Biochemist: The target is signal peptidase I from Enterococcus: MKQNNLNQQTADLGKEQAVDSKFASTPESKKKKVKKRLILILAFLGLATLGFFHTRYIIHPVSGSSMEPTIHDGAQVVIEKTQKVQRYSVVAFSVSKEPGMFVKRIVGIPGDSILVQKQTLILDLGGKGTFQSTLRLELSESIAAELAGKTRIPPNCYFMLGDNTDVSQDSRRFGYVKKTQIEGVLKSIFP

The starting nanobody, numbered sequentially, is: QVQLQESGGGLVQPGGSLRLSCAASGSFLESDVVGWYRQAPGKQREPVAISFPRGFTAYAEPVKGRFTISRDNAQNKVYLQMNSLKPEDTAVYYCWLESALENTLSWGQGTQVTVSS

In silico complex, binder last:
């Protein structure tokens, strides 16, 4: 005996209870109303999740072999939007006057000790100026001239190197990448 | 998080050899930069050998020609073959890994190498 006496009880209590009687709709109508609110809440949470992902990540194809074997030509990369980087991070960045996004590895960070001998950059891997462990890189003539006489990587400047060093166009050819040019760090690779 | 464990340290006479091994709890990726640092008593930790992707390596000048870094990504191990050891090579040797995909640096606990007659 499912009588809507609950709805009638609330309806009989004056004006304020008349407002309450509108809430005493049939149980099936209440179930539909709750179901619609749950669907809207789930839709909102879904849209919020997609919006959050769009603010944190970039998905971008990689063209070329400069990061082989780490990233194959035609692979898709997921880049986490951050400027929180460290030595040897794989980062995405832009270079002025070049279309698209570059992906390379940081091998020199701000404050690292360097020497340039003719066209050879000698990067101190300890970063402390001892040159006990060094990475030796051949620079373009223009970058060698630009870095000649410098002893440290400037603030907010990074030296980029492709993992496939024989074919990569990187800081050996276009110089330092500023922190503001860094779009983010590599998070995932597929296929 | 990758955990690293070194082994193969010990006491050896000058001119001797040791092979250090570093086992990882997770997979080494070809994308990872791996290597060895050392810290002698009273000195700062310094790089010894670094293995980059595509087999590109860098060595400290005092160890060039005597030490060889290698890695076995299938077994998740990194090795340091140390030949013609000198008393100056006495240090705690640390394995490390920079994970490109996690953007994190991991260190091992260290293994003592002592070169003494």

Structural biologist: All structures and binding effects here are computed, not measured.

Biochemist: Does editing binder valine 33 to proline and phenylalanine 56 to tryptophan compromise recognition of the target?

Structural biologist: Yes, predicted recognition suffers badly. Val33 in CDR1 originally packs against target Tyr88 and Arg105, and Phe56 in CDR2 against target Leu135, but this candidate has no reliable pose. Proline may distort the backbone, or tryptophan may be too bulky.

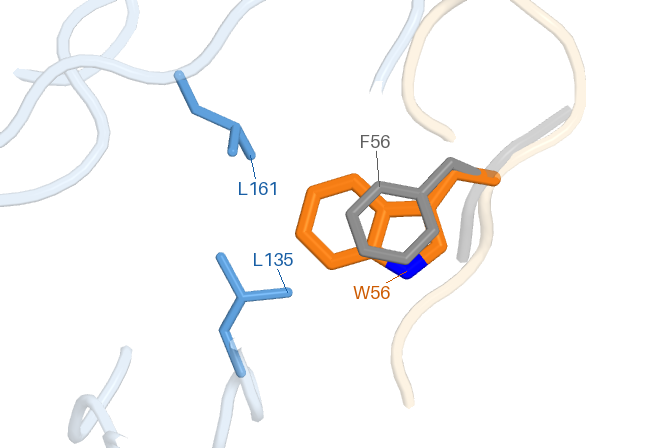
Phenylalanine 56 to tryptophan, overlaid on the earlier pose near Leu135 and Leu161, with the old side chain gray, the new orange and target residues blue. The close-ups each come from a single predicted structure, whose polar contacts are dashed; the text follows the consensus of the predictions, so the two can differ.

Biochemist: How would binding shift with arginine 54 to proline?

Structural biologist: It would likely weaken. This CDR2 arginine touches target Pro69, hydrogen-bonds to Asn164 and forms a salt bridge with Asp166. Proline can make neither polar interaction, and no dependable pose emerges.

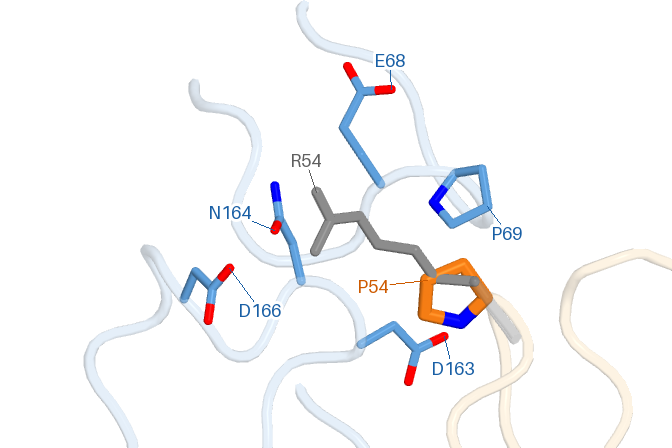
Arginine 54 to proline, near target Pro69, Asn164 and Asp166.

Biochemist: Should I expect serine 31 to glycine with alanine 100 to valine to boost binding?

Structural biologist: Yes, a large boost is predicted, and this becomes the baseline. In CDR1, Gly31 gives up serine's contact with target Thr70 but keeps the backbone hydrogen bond to Arg105. In CDR3, Val100 packs against target Val90, which alanine only grazes. Better hydrophobic filling is plausible, though neither edit is isolated.

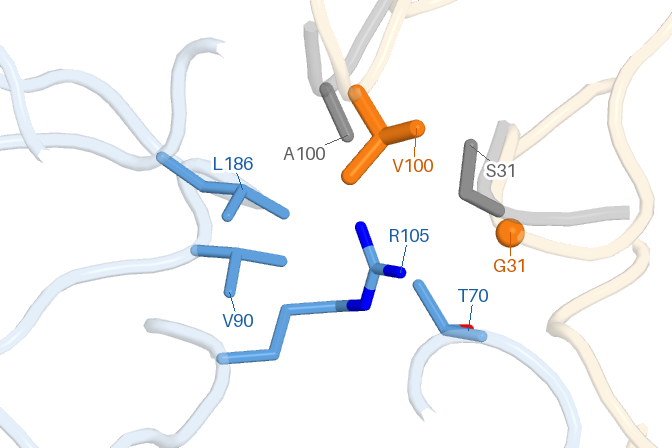
Serine 31 to glycine and alanine 100 to valine, near target Thr70, Val90 and Arg105.

Biochemist: Does proline 53 to threonine strengthen binding?

Structural biologist: No, predicted binding gets much weaker. Pro53 in CDR2 rests against target Arg105 and Asp163. Threonine touches Pro69 and Asp163 instead, and binder Arg54 loses its hydrogen bond to target Asn164, suggesting a disturbed loop.

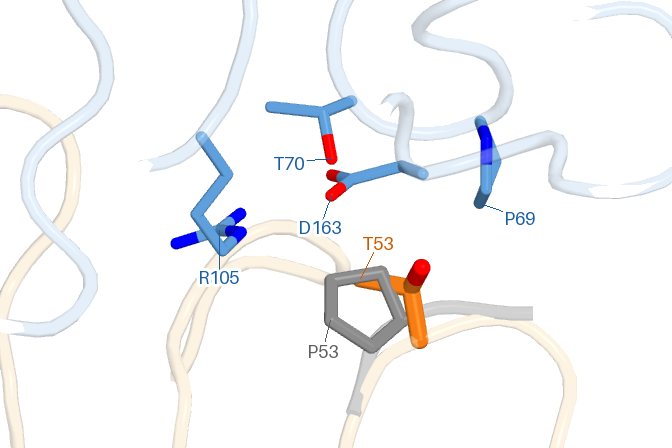
Proline 53 to threonine, near target Pro69, Arg105 and Asp163.

Biochemist: With glutamate 30 to proline, does the binder become less sticky?

Structural biologist: No, it is modelled as about equally sticky, so the baseline stands. Either CDR1 residue packs against target Pro69, so the charge seems dispensable.

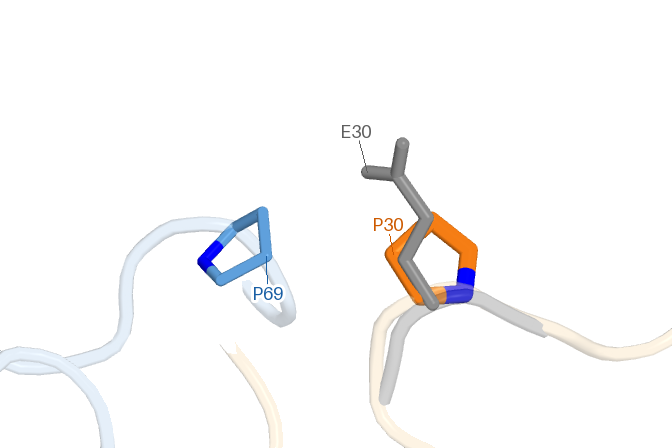
Glutamate 30 to proline, beside target Pro69.

Biochemist: I only have budget for improvements. Does arginine 54 to tyrosine qualify?

Structural biologist: It doesn't; predicted binding falls sharply. The ring lies against target Asp163 and Thr165, giving up arginine's contact with Pro69 and hydrogen bond to Asn164. Aromatic packing seems a poor substitute among these acidic loops.

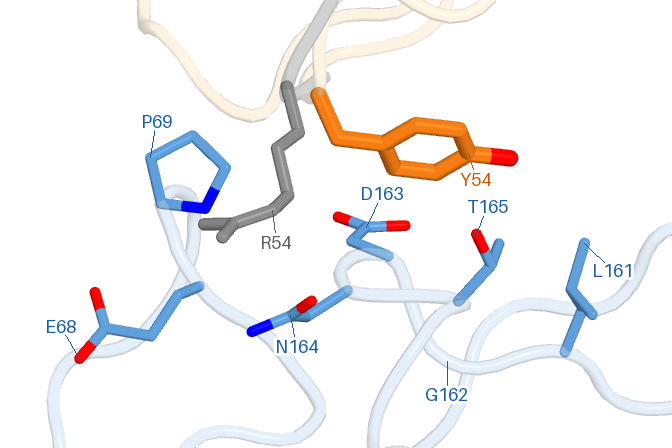
Arginine 54 to tyrosine, near target Pro69, Asp163, Asn164 and Thr165.

Biochemist: Do glycine 31 to arginine and threonine 104 to isoleucine compromise recognition?

Structural biologist: Yes, severely, by prediction. Arg31 adds contacts with target Thr70 and Ile189, including a hydrogen bond to the Thr70 backbone, while CDR3 position 104 only skims target Gln86 either way. The binder's framework loses contacts with target Gly126 and Lys128, so arginine may be displacing it.

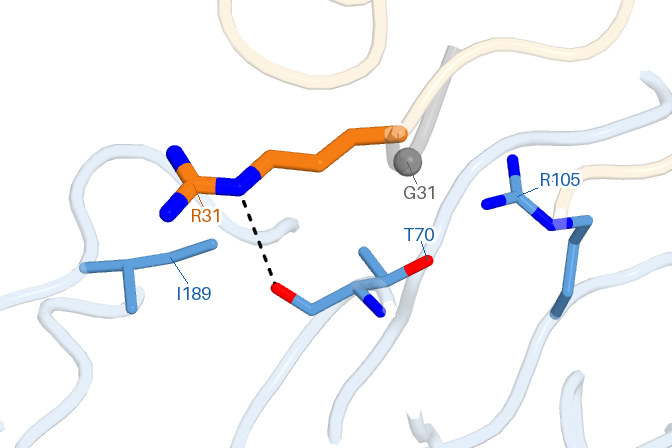
Glycine 31 to arginine, near target Thr70, Arg105 and Ile189.

Biochemist: How would binding shift with glycine 31 to tyrosine?

Structural biologist: It would likely weaken greatly. Tyrosine keeps the backbone bond to target Arg105 and adds packing on Thr70, but binder Leu101 loses target Ser188. Despite some contacts gained elsewhere, I infer that bulk fits poorly at 31.

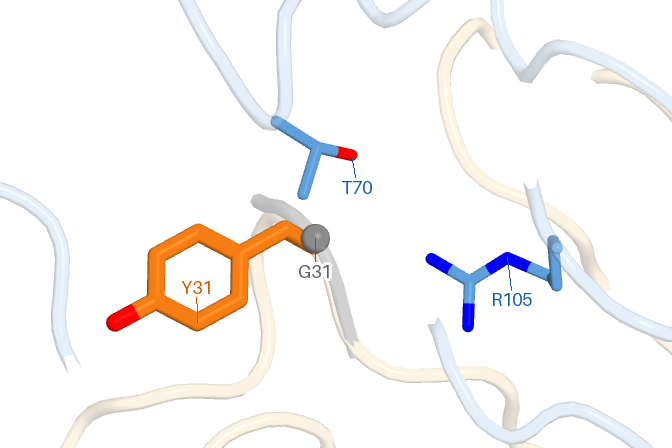
Glycine 31 to tyrosine, near target Thr70 and Arg105.

Biochemist: Should I expect a boost from valine 33 to isoleucine with phenylalanine 52 to tyrosine?

Structural biologist: No, expect a steep decline. Ile33 keeps valine's partners, target Tyr88 and Arg105. Tyr52 in CDR2 still packs against target Tyr88 and adds a hydrogen bond to it. These contacts don't explain the loss.

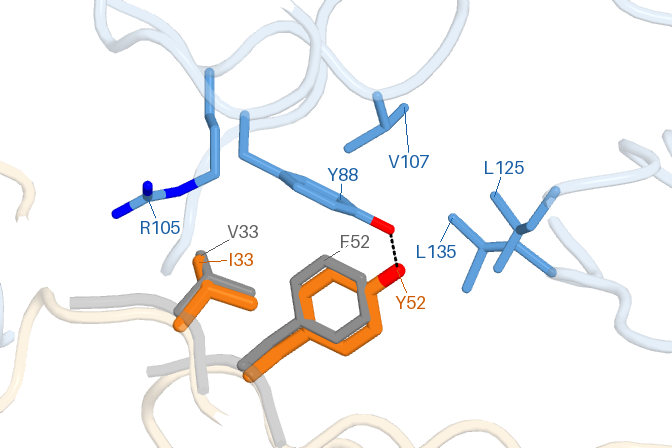
Valine 33 to isoleucine and phenylalanine 52 to tyrosine, near target Tyr88 and Arg105.

Biochemist: Do arginine 54 to serine and asparagine 103 to serine strengthen binding?

Structural biologist: No, computed binding is far weaker. Ser54 bonds to the target's Asp163 backbone but loses Pro69 and Asn164. In CDR3, Ser103 keeps the backbone bond to target Gln86 but loses asparagine's hydrogen bond to Ser89 and contact with Val185. Both serines may be too short.

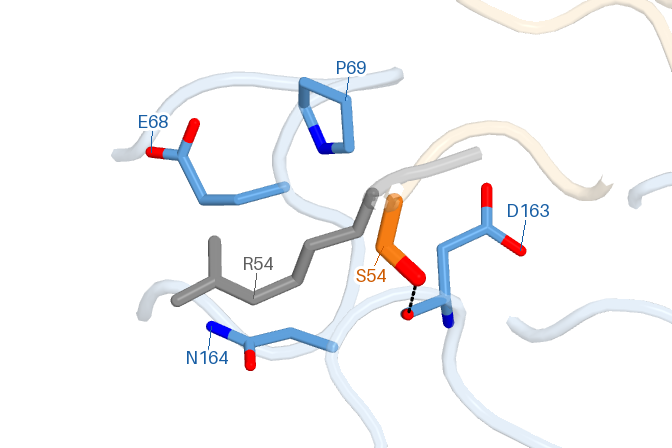
Arginine 54 to serine, near target Pro69, Asp163 and Asn164.

Biochemist: With tyrosine 59 to valine and leucine 101 to aspartate, is the binder less sticky?

Structural biologist: Yes, much less in the prediction, with no trustworthy pose. Tyr59 in CDR2 hardly meets the target, whereas Leu101 in CDR3 nestles against target Leu186, Ser188 and Ile189. Charge on that greasy patch is my suspect, though it isn't isolated.

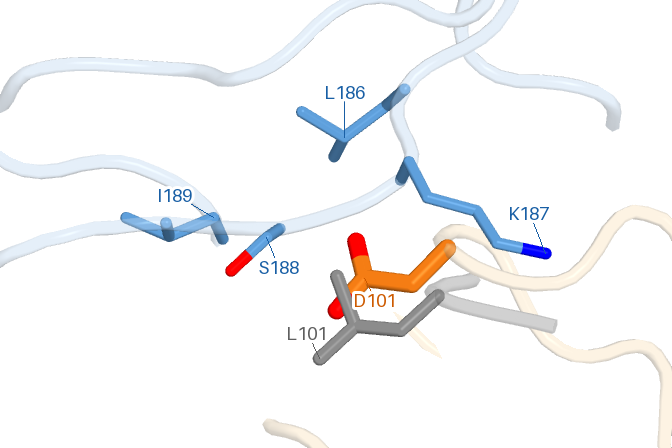
Leucine 101 to aspartate, overlaid on the earlier pose near target Leu186, Ser188 and Ile189.

Biochemist: Is tyrosine 59 to proline with valine 100 to isoleucine worth my budget?

Structural biologist: It isn't; predicted binding goes down. Ile100 touches target Val90 as valine does, and Pro59 loses tyrosine's faint target contact. Proline might strain the backbone, or isoleucine overfill its space.

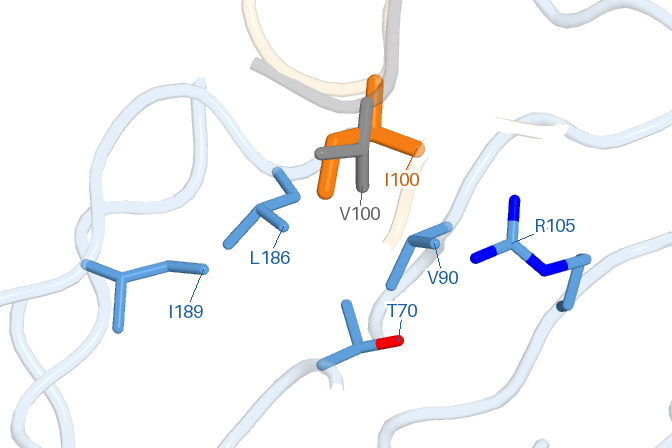
Valine 100 to isoleucine, near target Val90 and Leu186.

Biochemist: Do phenylalanine 52 to tyrosine and glutamate 98 to aspartate compromise recognition?

Structural biologist: Yes, heavily, and the prediction offers no convincing pose. In the baseline, both residues pack against target Tyr88, and Glu98 in CDR3 hydrogen-bonds to target Gln86. Aspartate may not reach, though Tyr52 now appears in two poor candidates.

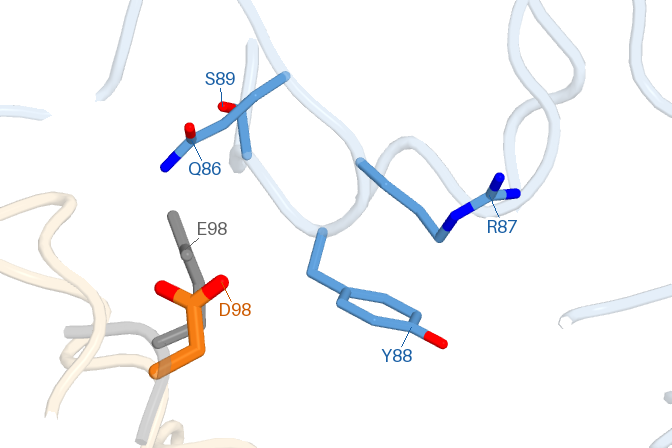
Glutamate 98 to aspartate, near target Gln86 and Tyr88.

Biochemist: How would binding shift with glutamate 98 to phenylalanine?

Structural biologist: It would probably strengthen, making this the baseline. The ring forfeits the hydrogen bond to target Gln86 but packs against Gln86, Tyr88 and now Ser89. Covering that surface apparently matters more than the bond.

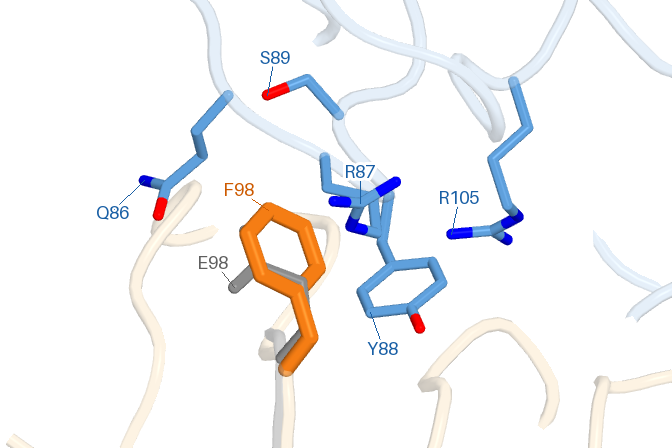
Glutamate 98 to phenylalanine, near target Gln86, Tyr88 and Ser89.

Biochemist: Should I expect a boost from proline 53 to isoleucine with leucine 105 to histidine?

Structural biologist: No, expect little change; the baseline stays. Ile53 keeps target Pro69 and Asp163 but loses Arg105. His105 in the binder's CDR3 hydrogen-bonds to target Gln86, which leucine only brushes. The effects may cancel, or isoleucine may suit 53 better than polar threonine.

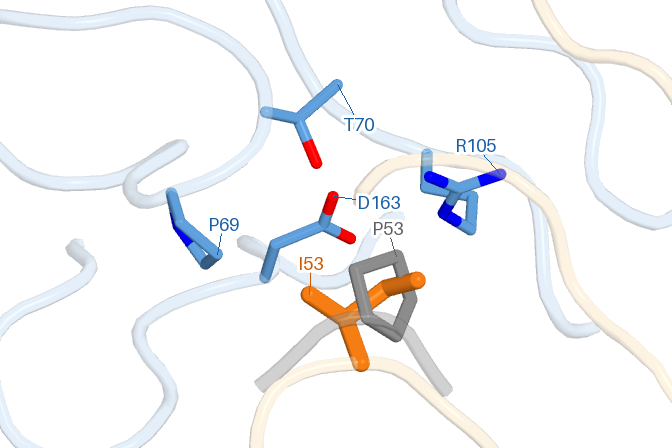
Proline 53 to isoleucine, near target Pro69, Arg105 and Asp163.

Biochemist: Does tyrosine 59 to phenylalanine strengthen binding?

Structural biologist: No, predicted binding stays about the same, and the edit is dropped. Either ring only grazes the target around Ser133, so the hydroxyl seems unimportant.

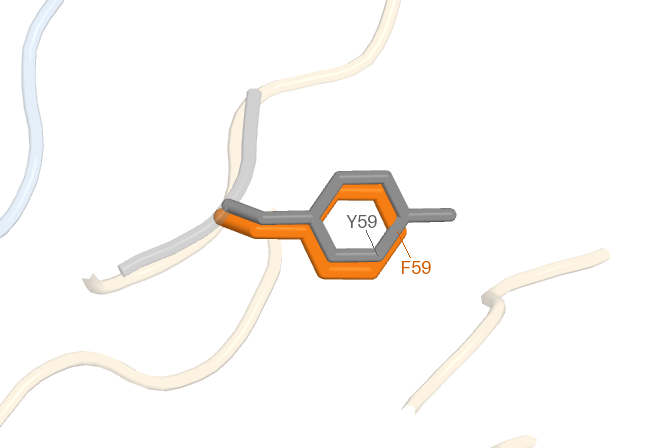
Tyrosine 59 to phenylalanine, with no target residue close enough to draw.

Biochemist: With phenylalanine 56 to leucine and alanine 58 to valine, is the binder less sticky?

Structural biologist: No, it is predicted to be stickier, and both edits are kept. Leu56 preserves contact with target Leu135. Val58 in CDR2 packs against target Leu125, Ser133, Thr134 and Leu135, where alanine scarcely reaches. Filling that gap may help, although the edits aren't separated.

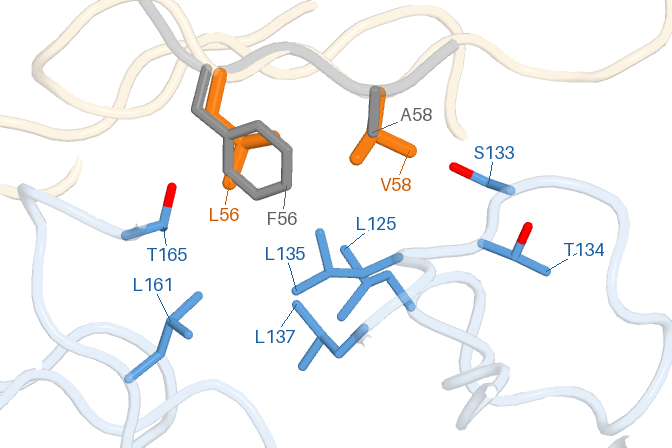
Phenylalanine 56 to leucine and alanine 58 to valine, near target Leu125, Ser133, Thr134 and Leu135.

Biochemist: Which design is best overall?

Structural biologist: That last candidate, carrying Gly31, Leu56, Val58, Phe98 and Val100. It has a confident modelled interface and far better predicted binding than the start: QVQLQESGGGLVQPGGSLRLSCAASGSFLEGDVVGWYRQAPGKQREPVAISFPRGLTVYAEPVKGRFTISRDNAQNKVYLQMNSLKPEDTAVYYCWLFSVLENTLSWGQGTQVTVSS

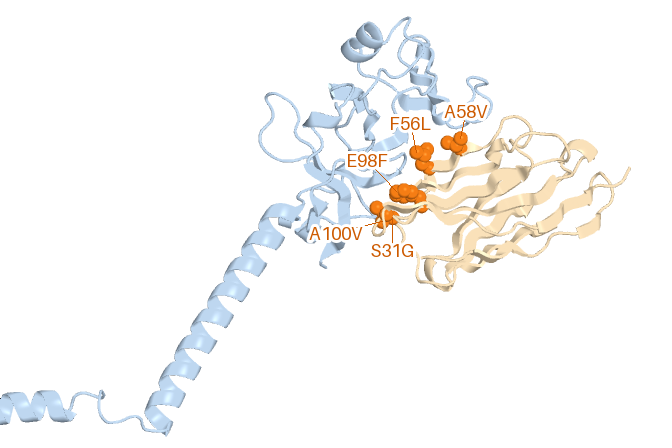
The final complex, with target pale blue, binder pale orange and side chains that differ from the start as orange spheres.

Biochemist: What does this target want from a binder?

Structural biologist: The predictions favor nonpolar coverage of its strands. Binder Val33, Phe52, Trp96 and Phe98 surround target Tyr88. Binder Val100 meets target Val90, binder Leu101 covers target Leu186 and Ile189, and binder Ile50, Leu56 and Val58 cover target Leu125 and Leu135.

They also favor keeping the binder's polar anchors: Arg54 for target Asn164, Asn103 for target Gln86 and Ser89, and the backbone of a small residue at 31 for target Arg105. Binder position 30 tolerates proline, and 59 phenylalanine.

They argue against bulk at binder position 31, threonine at 53 and replacing Arg54. Less certainly, because the evidence comes from paired edits, they disfavor changing Val33, tyrosine at 52, charge at 101 and shortening Asn103.